Editing a minibinder against a DUF3828 domain-containing protein

The target was a DUF3828 domain-containing protein from Janibacter.

Target sequence: MRNRPAAAALLLAATALAAGCNGSDDPTTPPDTTISGPPTAEYLETSEQTVTEAVPRNLSDGEAEDFYTESLLKQDREFKAQMEEQGIKQQGTNKILWSKQLEYQNPDIGDEQTMVAACVERNLRFLDKDGNDITADQQGNSLEKGAKTLIHYTLTTPDEGKTWLIDSWTEKGECTAEQQS

Starting binder sequence: SDEELERALREFAEELFREGRLSFEEMAEAFRRRFGVKLENIQSVGGLFLFKVEADGKEYYVLVRRR

Predicted starting complex, target first:
């Protein structure tokens, strides 16, 4: 199973050279997909709403069903079970400082998807069983309360854009003003 | 088997963490090169990491600790 990137209305005059993947992260020379045109802002509108509603909250499993793909929900349930087993508790909530629609892809093979960038103020704390703050990024680096992380959320839609669900994310480092524009 | 692959993925993830603090992209490339699999997501807290990895349409959830 291999996803093709850049189904989105490619912003460029042509497709990116060889950035598709055939064994590594490479595209192909031709345009990534045949799309009649970029989706409207309305088609993607709920993708940002999903992020801005889900990210600041400590979602219960029932709530998470409304925001996460089945795949992410399974991962999240397992992770929460592991935290509970270790006595790890959560305190507070994160804050979205800004969000921005990035790219859209509708590949011939694989799920229709879009990406939302968010600058997340990391106010949610994770405490070990002794009460020590162990909050960290995806690489395990400690994060102080209020640290501002740029996160790219990948979302998919099960219903042709009526609902967009978070499937994964990548932490990109500290937010900067340039990323917002 | 599924159990054998899961163990191999976990051992590999532990090996990667011993090498240093890799970015998500670097870890994803490592999984692709070693096993032909896709690293889809990482949830983390403290030294506890849960990797979601896809191989041949099947998802594996791999728990790793880092010190």
């Amino acid at each position: 199973m291999r996803n093709r990137p850049a189904a989105a209305a490619l912003l460029l005059a042509a497709t990116a050279l060889a950035a598709g993947c055939n064994g590594s992260d490479d595209p192909t020379t031709p345009p990534d997909t045949t799309i009649s045109g970029p989706p409207t802002a309305e088609y993607l509108e709920t993708s940002e709403q999903t992020v801005t509603e889900a990210v600041p909250r400590n979602l219960s499993d029932g709530e998470a069903e409304d925001f996460y793909t089945e795949s992410l929900l399974k991962q999240d349930r397992e992770f929460k079970a592991q935290m509970e087993e270790q006595g790890i508790k959560q305190q507070g909530t994160n804050k979205i400082l800004w969000s921005k629609q990035l790219e859209y892809q509708n590949p011939d093979i694989g799920d229709e998807q879009t990406m939302v960038a968010a600058c997340v103020e990391r106010n949610l704390r994770f405490l070990d069983k002794d009460g020590n703050d162990i909050t960290a990024d995806q690489q395990g680096n400690s994060l102080e309360k209020g640290a501002k992380t740029l996160i790219h959320y990948t979302l998919t839609t099960p219903d042709e854009g009526k609902t967009w669900l978070i499937d994964s994310w990548t932490e990109k480092g500290e937010c900067t003003a340039e990323q917002q524009s | 088997s599924d159990e054998e692959l899961e163990r191999a993925l976990r051992e590999f993830a532990e090996e990667l963490f011993r090498e240093g603090r890799l970015s998500f992209e670097e870890m994803a490339e490592a999984f692709r090169r070693r096993f032909g699999v896709k690293l889809e997501n990482i949830q983390s807290v403290g030294g506890l990491f849960l990797f979601k990895v896809e191989a041949d349409g099947k998802e594996y959830y791999v728990l790793v600790r880092r010190r």

Every structure and every effect on binding described here came from computation, not from experiment.

1. The starting design was the first template, the running best against which edits were judged. This round changed serine 44 to methionine and glutamate 59 to valine. In the binder's first strand, Ser44 had hydrogen-bonded to the backbone of target Asp137; in its third, Glu59 had bonded to target Ser71. Computed binding went down, and the template stayed. In a shifted pose, Met44 lay against target Gly140 and Val59 found no steady partner. Neither new side chain could replace the lost polar bonds, so either edit may have contributed.

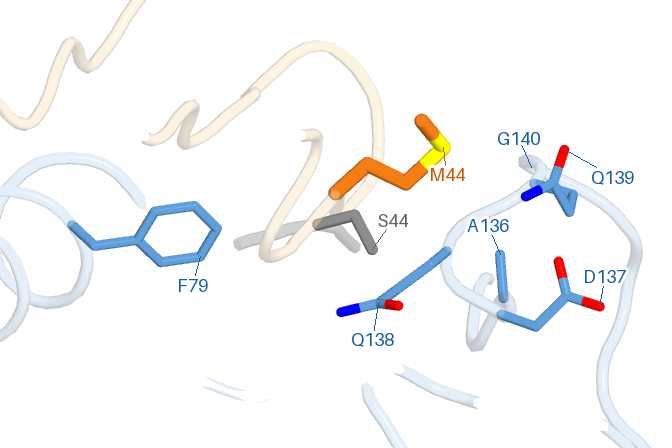
Serine 44 to methionine near target Asp137, Gln138 and Gly140, with the old side chain gray, the new one orange and target residues blue. Dashes in these pictures mark polar contacts in a single prediction; some don't hold up in repeat predictions, and the text doesn't count them.

2. Two edits fell in the binder's second helix: phenylalanine 24 to arginine and arginine 32 to tyrosine. Phe24 had rested on target Thr170, while Arg32 had no steady target contact. The pair was predicted to be harmless but brought no gain, so it was not kept. Arg24 only grazed target Gln138 and Thr170, and Tyr32 made no lasting contact, suggesting that both positions were peripheral.

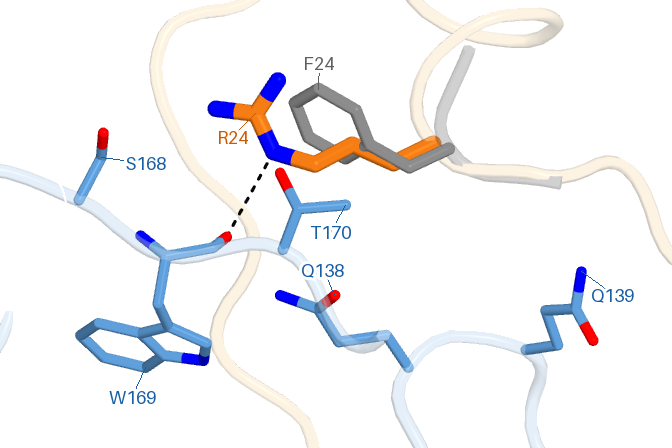
Phenylalanine 24 to arginine near target Gln138 and Thr170.

3. The next edit was glutamate 59 to alanine, which removed the side chain bonded to target Ser71. Predicted binding was far weaker, and the edit was dropped. The binder could no longer be placed with confidence. Losing a polar anchor may have mattered, but the valine variant of round 1 had also lacked that bond and still found a pose, so the explanation was incomplete.

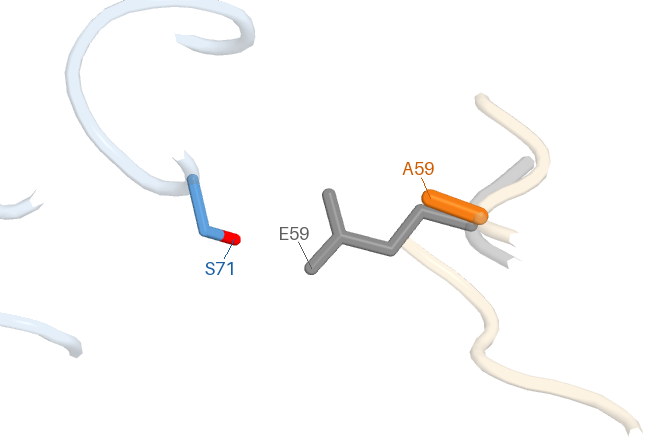
Glutamate 59 to alanine beside target Ser71, with the designs overlaid.

4. This round combined leucine 50 to lysine with tyrosine 61 to tryptophan. Leu50, in the binder's second strand, had packed against Gln75, Glu78 and Phe79 of a target helix. Tyr61 had leaned on target Lys74 and Gln75 and bonded to the backbone of target Ser71. The variant ranked far worse and was discarded. No reliable pose emerged. A charge beside the target's aromatic ring, or a larger ring against its helix, could each have spoiled the fit.

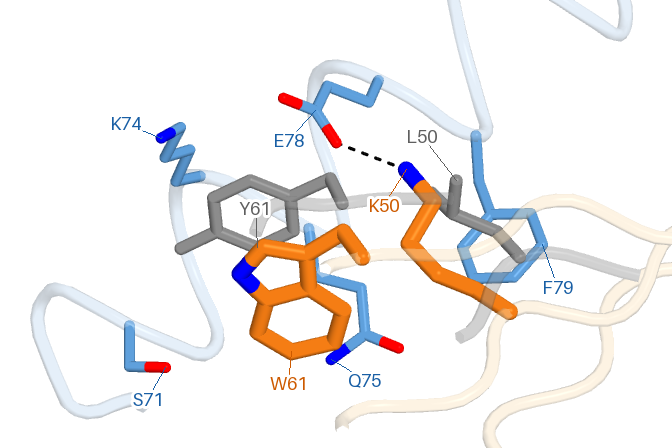
Leucine 50 to lysine and tyrosine 61 to tryptophan near target Lys74, Gln75, Glu78 and Phe79.

5. The edits were phenylalanine 51 to histidine, in the second strand, and arginine 65 to glutamate, in the third. The old residues had only brushed target Gln75 and Gln86, respectively. Computed binding fell steeply, leaving the template unchanged. The model found no dependable placement, which such slight contacts did not explain. Phe51 may have supported the binder's own fold, or the charge reversal may have been unfavorable near an acidic target.

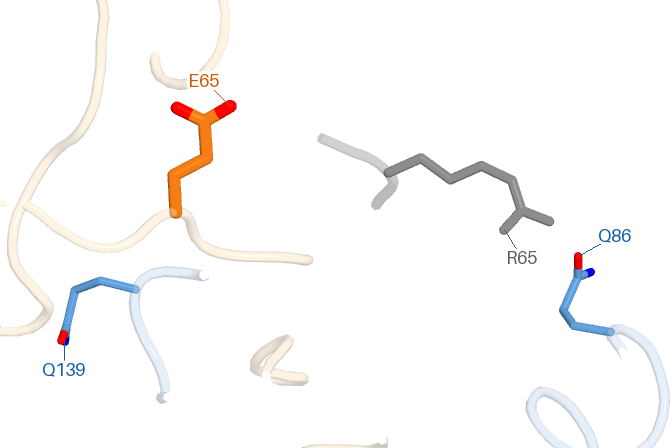
Arginine 65 to glutamate near target Gln86 and Gln139, with the designs overlaid.

6. A single edit, valine 45 to asparagine, altered the binder's first strand. Val45 had sat in a hydrophobic patch formed by target Phe79, Met83, Ile88, Phe126 and Ile134. Computed binding went up, and the variant became the template. Asn45 packed on target Phe79 and Phe126 as the pose shifted. Binder Ser44 gained a hydrogen bond involving backbone with target Trp169, binder Tyr61 gained one with target Gln82, and binder Arg21 packed on target Gln139. An amide can lie against aromatic rings, but the benefit probably came from reseating the wider interface.

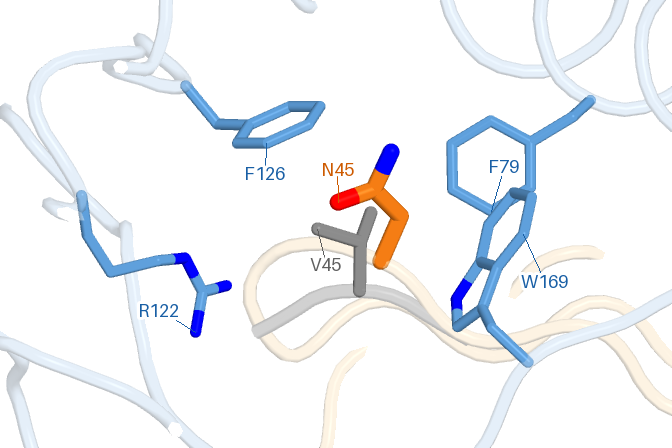
Valine 45 to asparagine near target Phe79, Phe126 and Trp169, with the designs overlaid.

7. Changing phenylalanine 49 to tyrosine added a hydroxyl to a second-strand ring that had packed on target Gln138. The edit was predicted to be harmful and was not kept. Tyr49 preserved the packing and bonded to the backbone of target Gln138, but binder Arg66 lost its bond to that same backbone. Binder Arg21 and Leu50 also lost packing, although binder Arg10 gained a salt bridge to target Glu85. The hydroxyl seemed to displace existing interactions more than add to them.

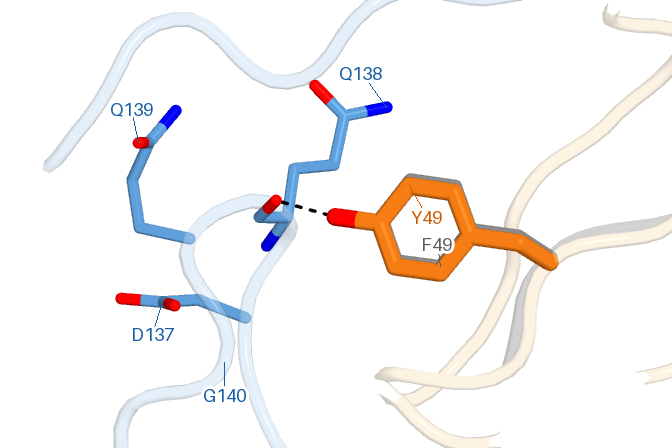
Phenylalanine 49 to tyrosine beside target Asp137 through Gly140.

8. This round paired glutamine 43 to phenylalanine with tyrosine 61 to leucine. Gln43, in the first strand, had packed on target Gln75, Phe79 and Trp169. Tyr61 now rested on target Glu78 and bonded to target Gln82. The pair ranked far worse and was set aside. Phe43 additionally reached target Leu72, while Leu61 kept only the contact with target Glu78. The pose moved and binder Ser44 lost its bond to target Trp169, so the extra hydrophobic contact apparently did not make up for lost hydrogen bonds.

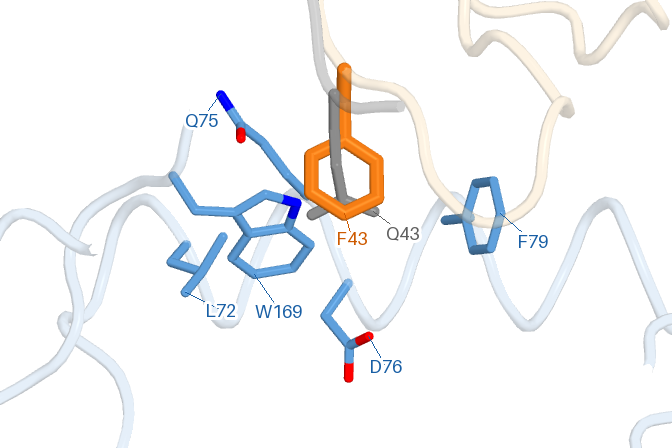
Glutamine 43 to phenylalanine among target Leu72, Gln75, Phe79 and Trp169.

9. The edits were asparagine 45 to serine and leucine 50 to tyrosine. Asn45 had touched target Phe79 and Phe126, and Leu50 had touched target Gln75, Glu78 and Phe79. Predicted binding was much weaker, and the template stood. The complex had no convincing arrangement. Serine may have been too small to cover the target's rings, or tyrosine too bulky against its helix.

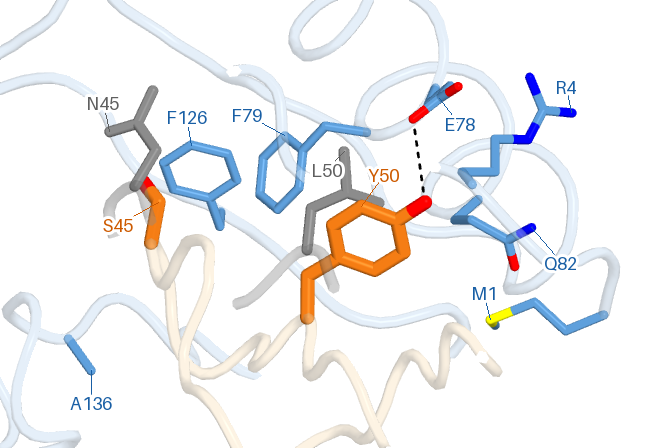
Asparagine 45 to serine and leucine 50 to tyrosine near target Glu78, Phe79 and Phe126.

10. This round changed glutamate 6 to lysine and glycine 47 to serine. Glu6, in the first helix, had grazed target Gln82. Gly47, in the loop between the first and second strands, had made a backbone-to-backbone bond with target Ala136. The variant ranked better and became the template, carrying both edits and Asn45 forward. In a shifted pose, Ser47 packed on target Ala136 and paired its backbone with both Ala136 and Asp137, while binder Gly46 traded target Ala136 for Glu171. Lys6 had no steady contact. Closer pairing of the loops was a plausible cause, though added positive charge might also have suited the acidic target, and neither edit was tested alone.

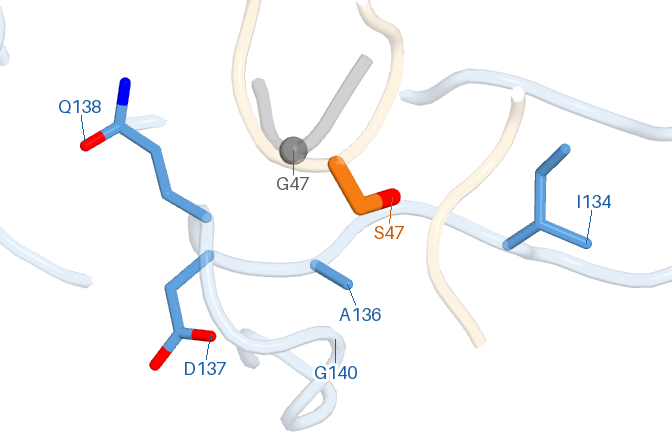
Glycine 47 to serine near target Ala136 and Asp137, with the designs overlaid.

11. Next came leucine 22 to valine and serine 44 to glutamate. Leu22, in a loop, had no steady target contact, whereas Ser44 now hydrogen-bonded to target Gln138 and Trp169. Computed binding went sharply down, and the pair was discarded. Val22 made no lasting contact, and Glu44 merely brushed target Trp169. The pose shifted, breaking the bond from binder Asn41 to target Gln75. The longer, charged side chain at position 44 seemed the likelier cause.

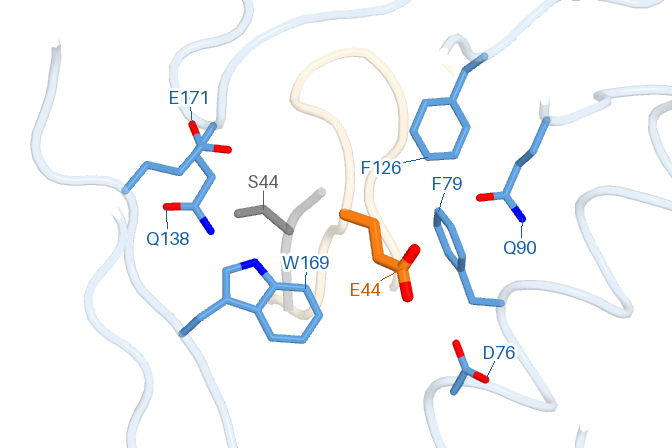
Serine 44 to glutamate near target Gln138, Trp169 and Glu171.

12. Glutamine 43 to phenylalanine was combined with serine 44 to glutamate. Both old residues had engaged target Trp169, and Ser44 had also bonded to target Gln138. The combination was predicted to be very harmful and was not kept. No trustworthy pose was found, perhaps because this stretch of strand had no room for larger side chains.

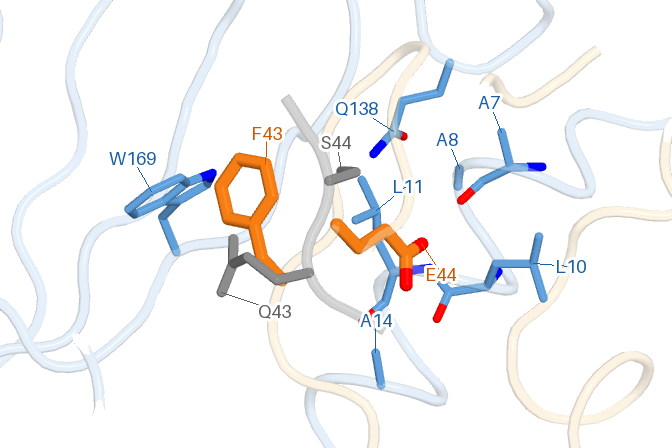
Glutamine 43 to phenylalanine and serine 44 to glutamate near target Gln138 and Trp169, with the designs overlaid.

13. Serine 44 to glutamate was next paired with tyrosine 61 to leucine. Ser44 had bridged target Gln138 and Trp169, while Tyr61 had packed on target Lys74 and Glu78 and bonded to target Gln82. The variant ranked far below the template, which stayed. Its placement was uncertain. The edits may have loosened separate anchors, but their shares could not be told apart.

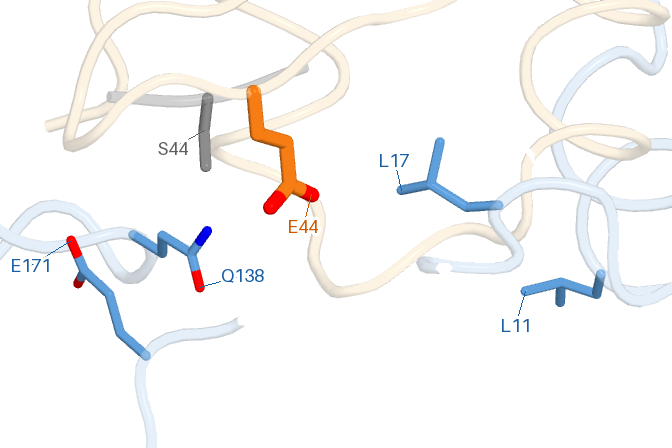
Serine 44 to glutamate near target Gln138 and Glu171.

14. Glutamine 43 to phenylalanine was tried alone, replacing a side chain that had packed on target Trp169. Predicted binding was far weaker, and the edit was dropped. Again no pose was dependable. This edit was therefore enough to account for the loss in round 12. A rigid, nonpolar ring probably fitted less well here than a slender, flexible amide, despite the aromatic neighbor on the target.

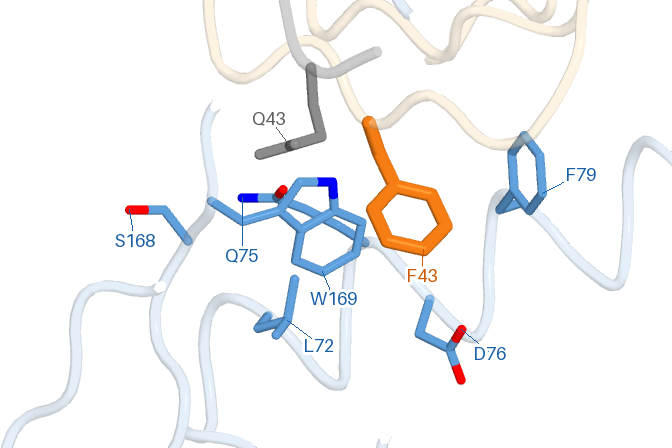
Glutamine 43 to phenylalanine near target Gln75, Phe79 and Trp169.

15. The edits were serine 44 to glutamate and serine 47 to asparagine. Ser44 had bonded to target Gln138 and Trp169, and Ser47 had paired with the backbone of target Ala136 and Asp137. Computed binding dropped greatly, so the template remained. Glu44 only skimmed the old partners, and Asn47 bonded to the backbone of target Ile134 instead. Binder Asn41 again lost target Gln75. The larger residues may have pushed the strand and loop out of alignment.

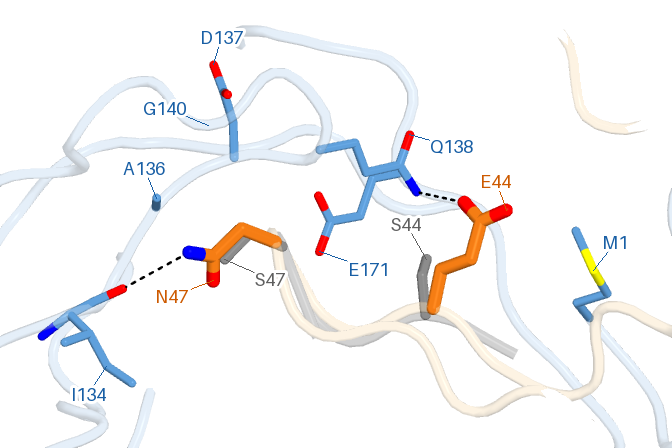
Serine 44 to glutamate and serine 47 to asparagine near target Ile134, Ala136, Asp137 and Gln138.

16. Serine 44 to glutamate was then made by itself, at the position bonded to target Gln138 and Trp169. It ranked far worse and was discarded. Glu44 retained both bonds, so its own contacts did not explain the loss. However, the pose shifted and binder Asn41 lost target Gln75, as in rounds 11 and 15. Extra length, or negative charge near target Glu171, may have unseated the strand. This edit could account for the losses of all the pairs that contained it.

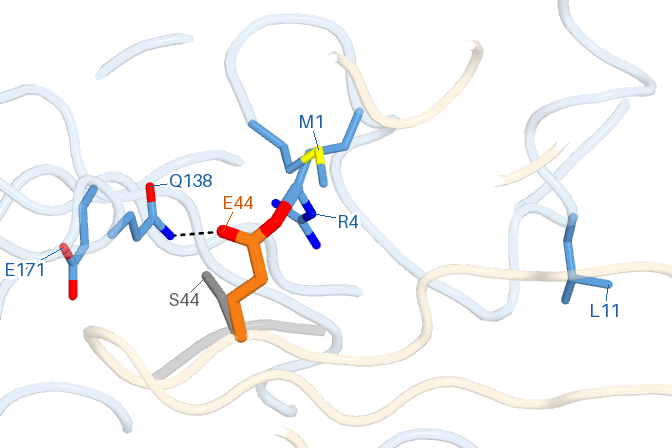
Serine 44 to glutamate beside target Gln138 and Glu171.

17. This round joined phenylalanine 24 to alanine with tyrosine 61 to leucine. Phe24 had no steady target contact in this template, while Tyr61 had engaged target Lys74, Glu78 and Gln82. The pair was predicted to be strongly harmful and was not kept. The binder took a different pose, with Leu61 touching only target Glu78 and Ala24 making no steady contact. Loss of the tyrosine's broad contact was a likely cause, although an effect of Ala24 on the fold could not be excluded.

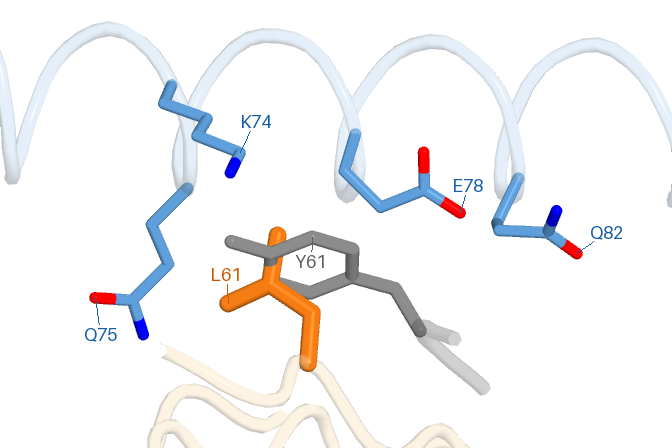
Tyrosine 61 to leucine near target Lys74, Glu78 and Gln82.

The best design overall was the template from round 10, which carried glutamate 6 to lysine, valine 45 to asparagine and glycine 47 to serine. Its predicted binding was far stronger than that of the starting design, and its interface was modelled with confidence.

Final binder sequence: SDEELKRALREFAEELFREGRLSFEEMAEAFRRRFGVKLENIQSNGSLFLFKVEADGKEYYVLVRRR

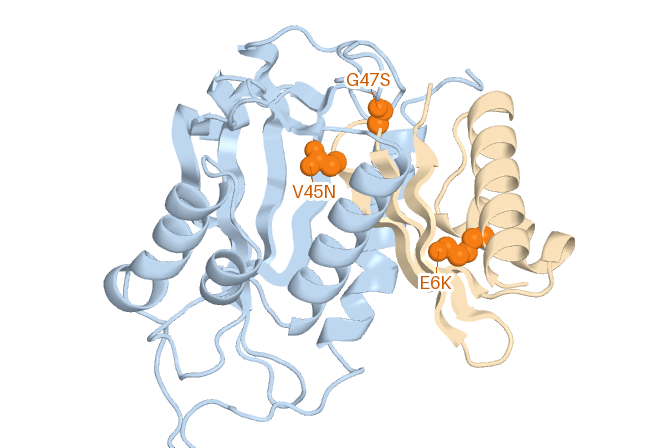
The final complex, with the target pale blue, the binder pale orange and side chains that differ from the start shown as orange spheres.

The predictions favored a binder whose first strand and following loop fitted closely against target Ala136 through Gln138 and Trp169. That meant a slender glutamine at binder position 43, a small, neutral serine at 44, and Gly46 and Ser47 forming backbone bonds, with Asn41 holding target Gln75. Over target Phe79 and Phe126, asparagine was preferred to valine at position 45, alongside binder Leu48.

Along the target helix, the favored design used nonpolar Leu50 and Leu63 against target Phe79, aromatic Tyr61 against target Lys74 and Glu78, and Glu59 in a salt bridge with target Lys74. Binder Phe49 and Arg66 held target Gln138.

The clearest things to avoid, each tested alone, were phenylalanine at 43, glutamate at 44, tyrosine at 49 and alanine at 59. Replacing Leu50 or Tyr61 also went with weaker predicted binding, though only in paired edits. On this target, an added contact was not enough when it disturbed the hydrogen bonds already in place.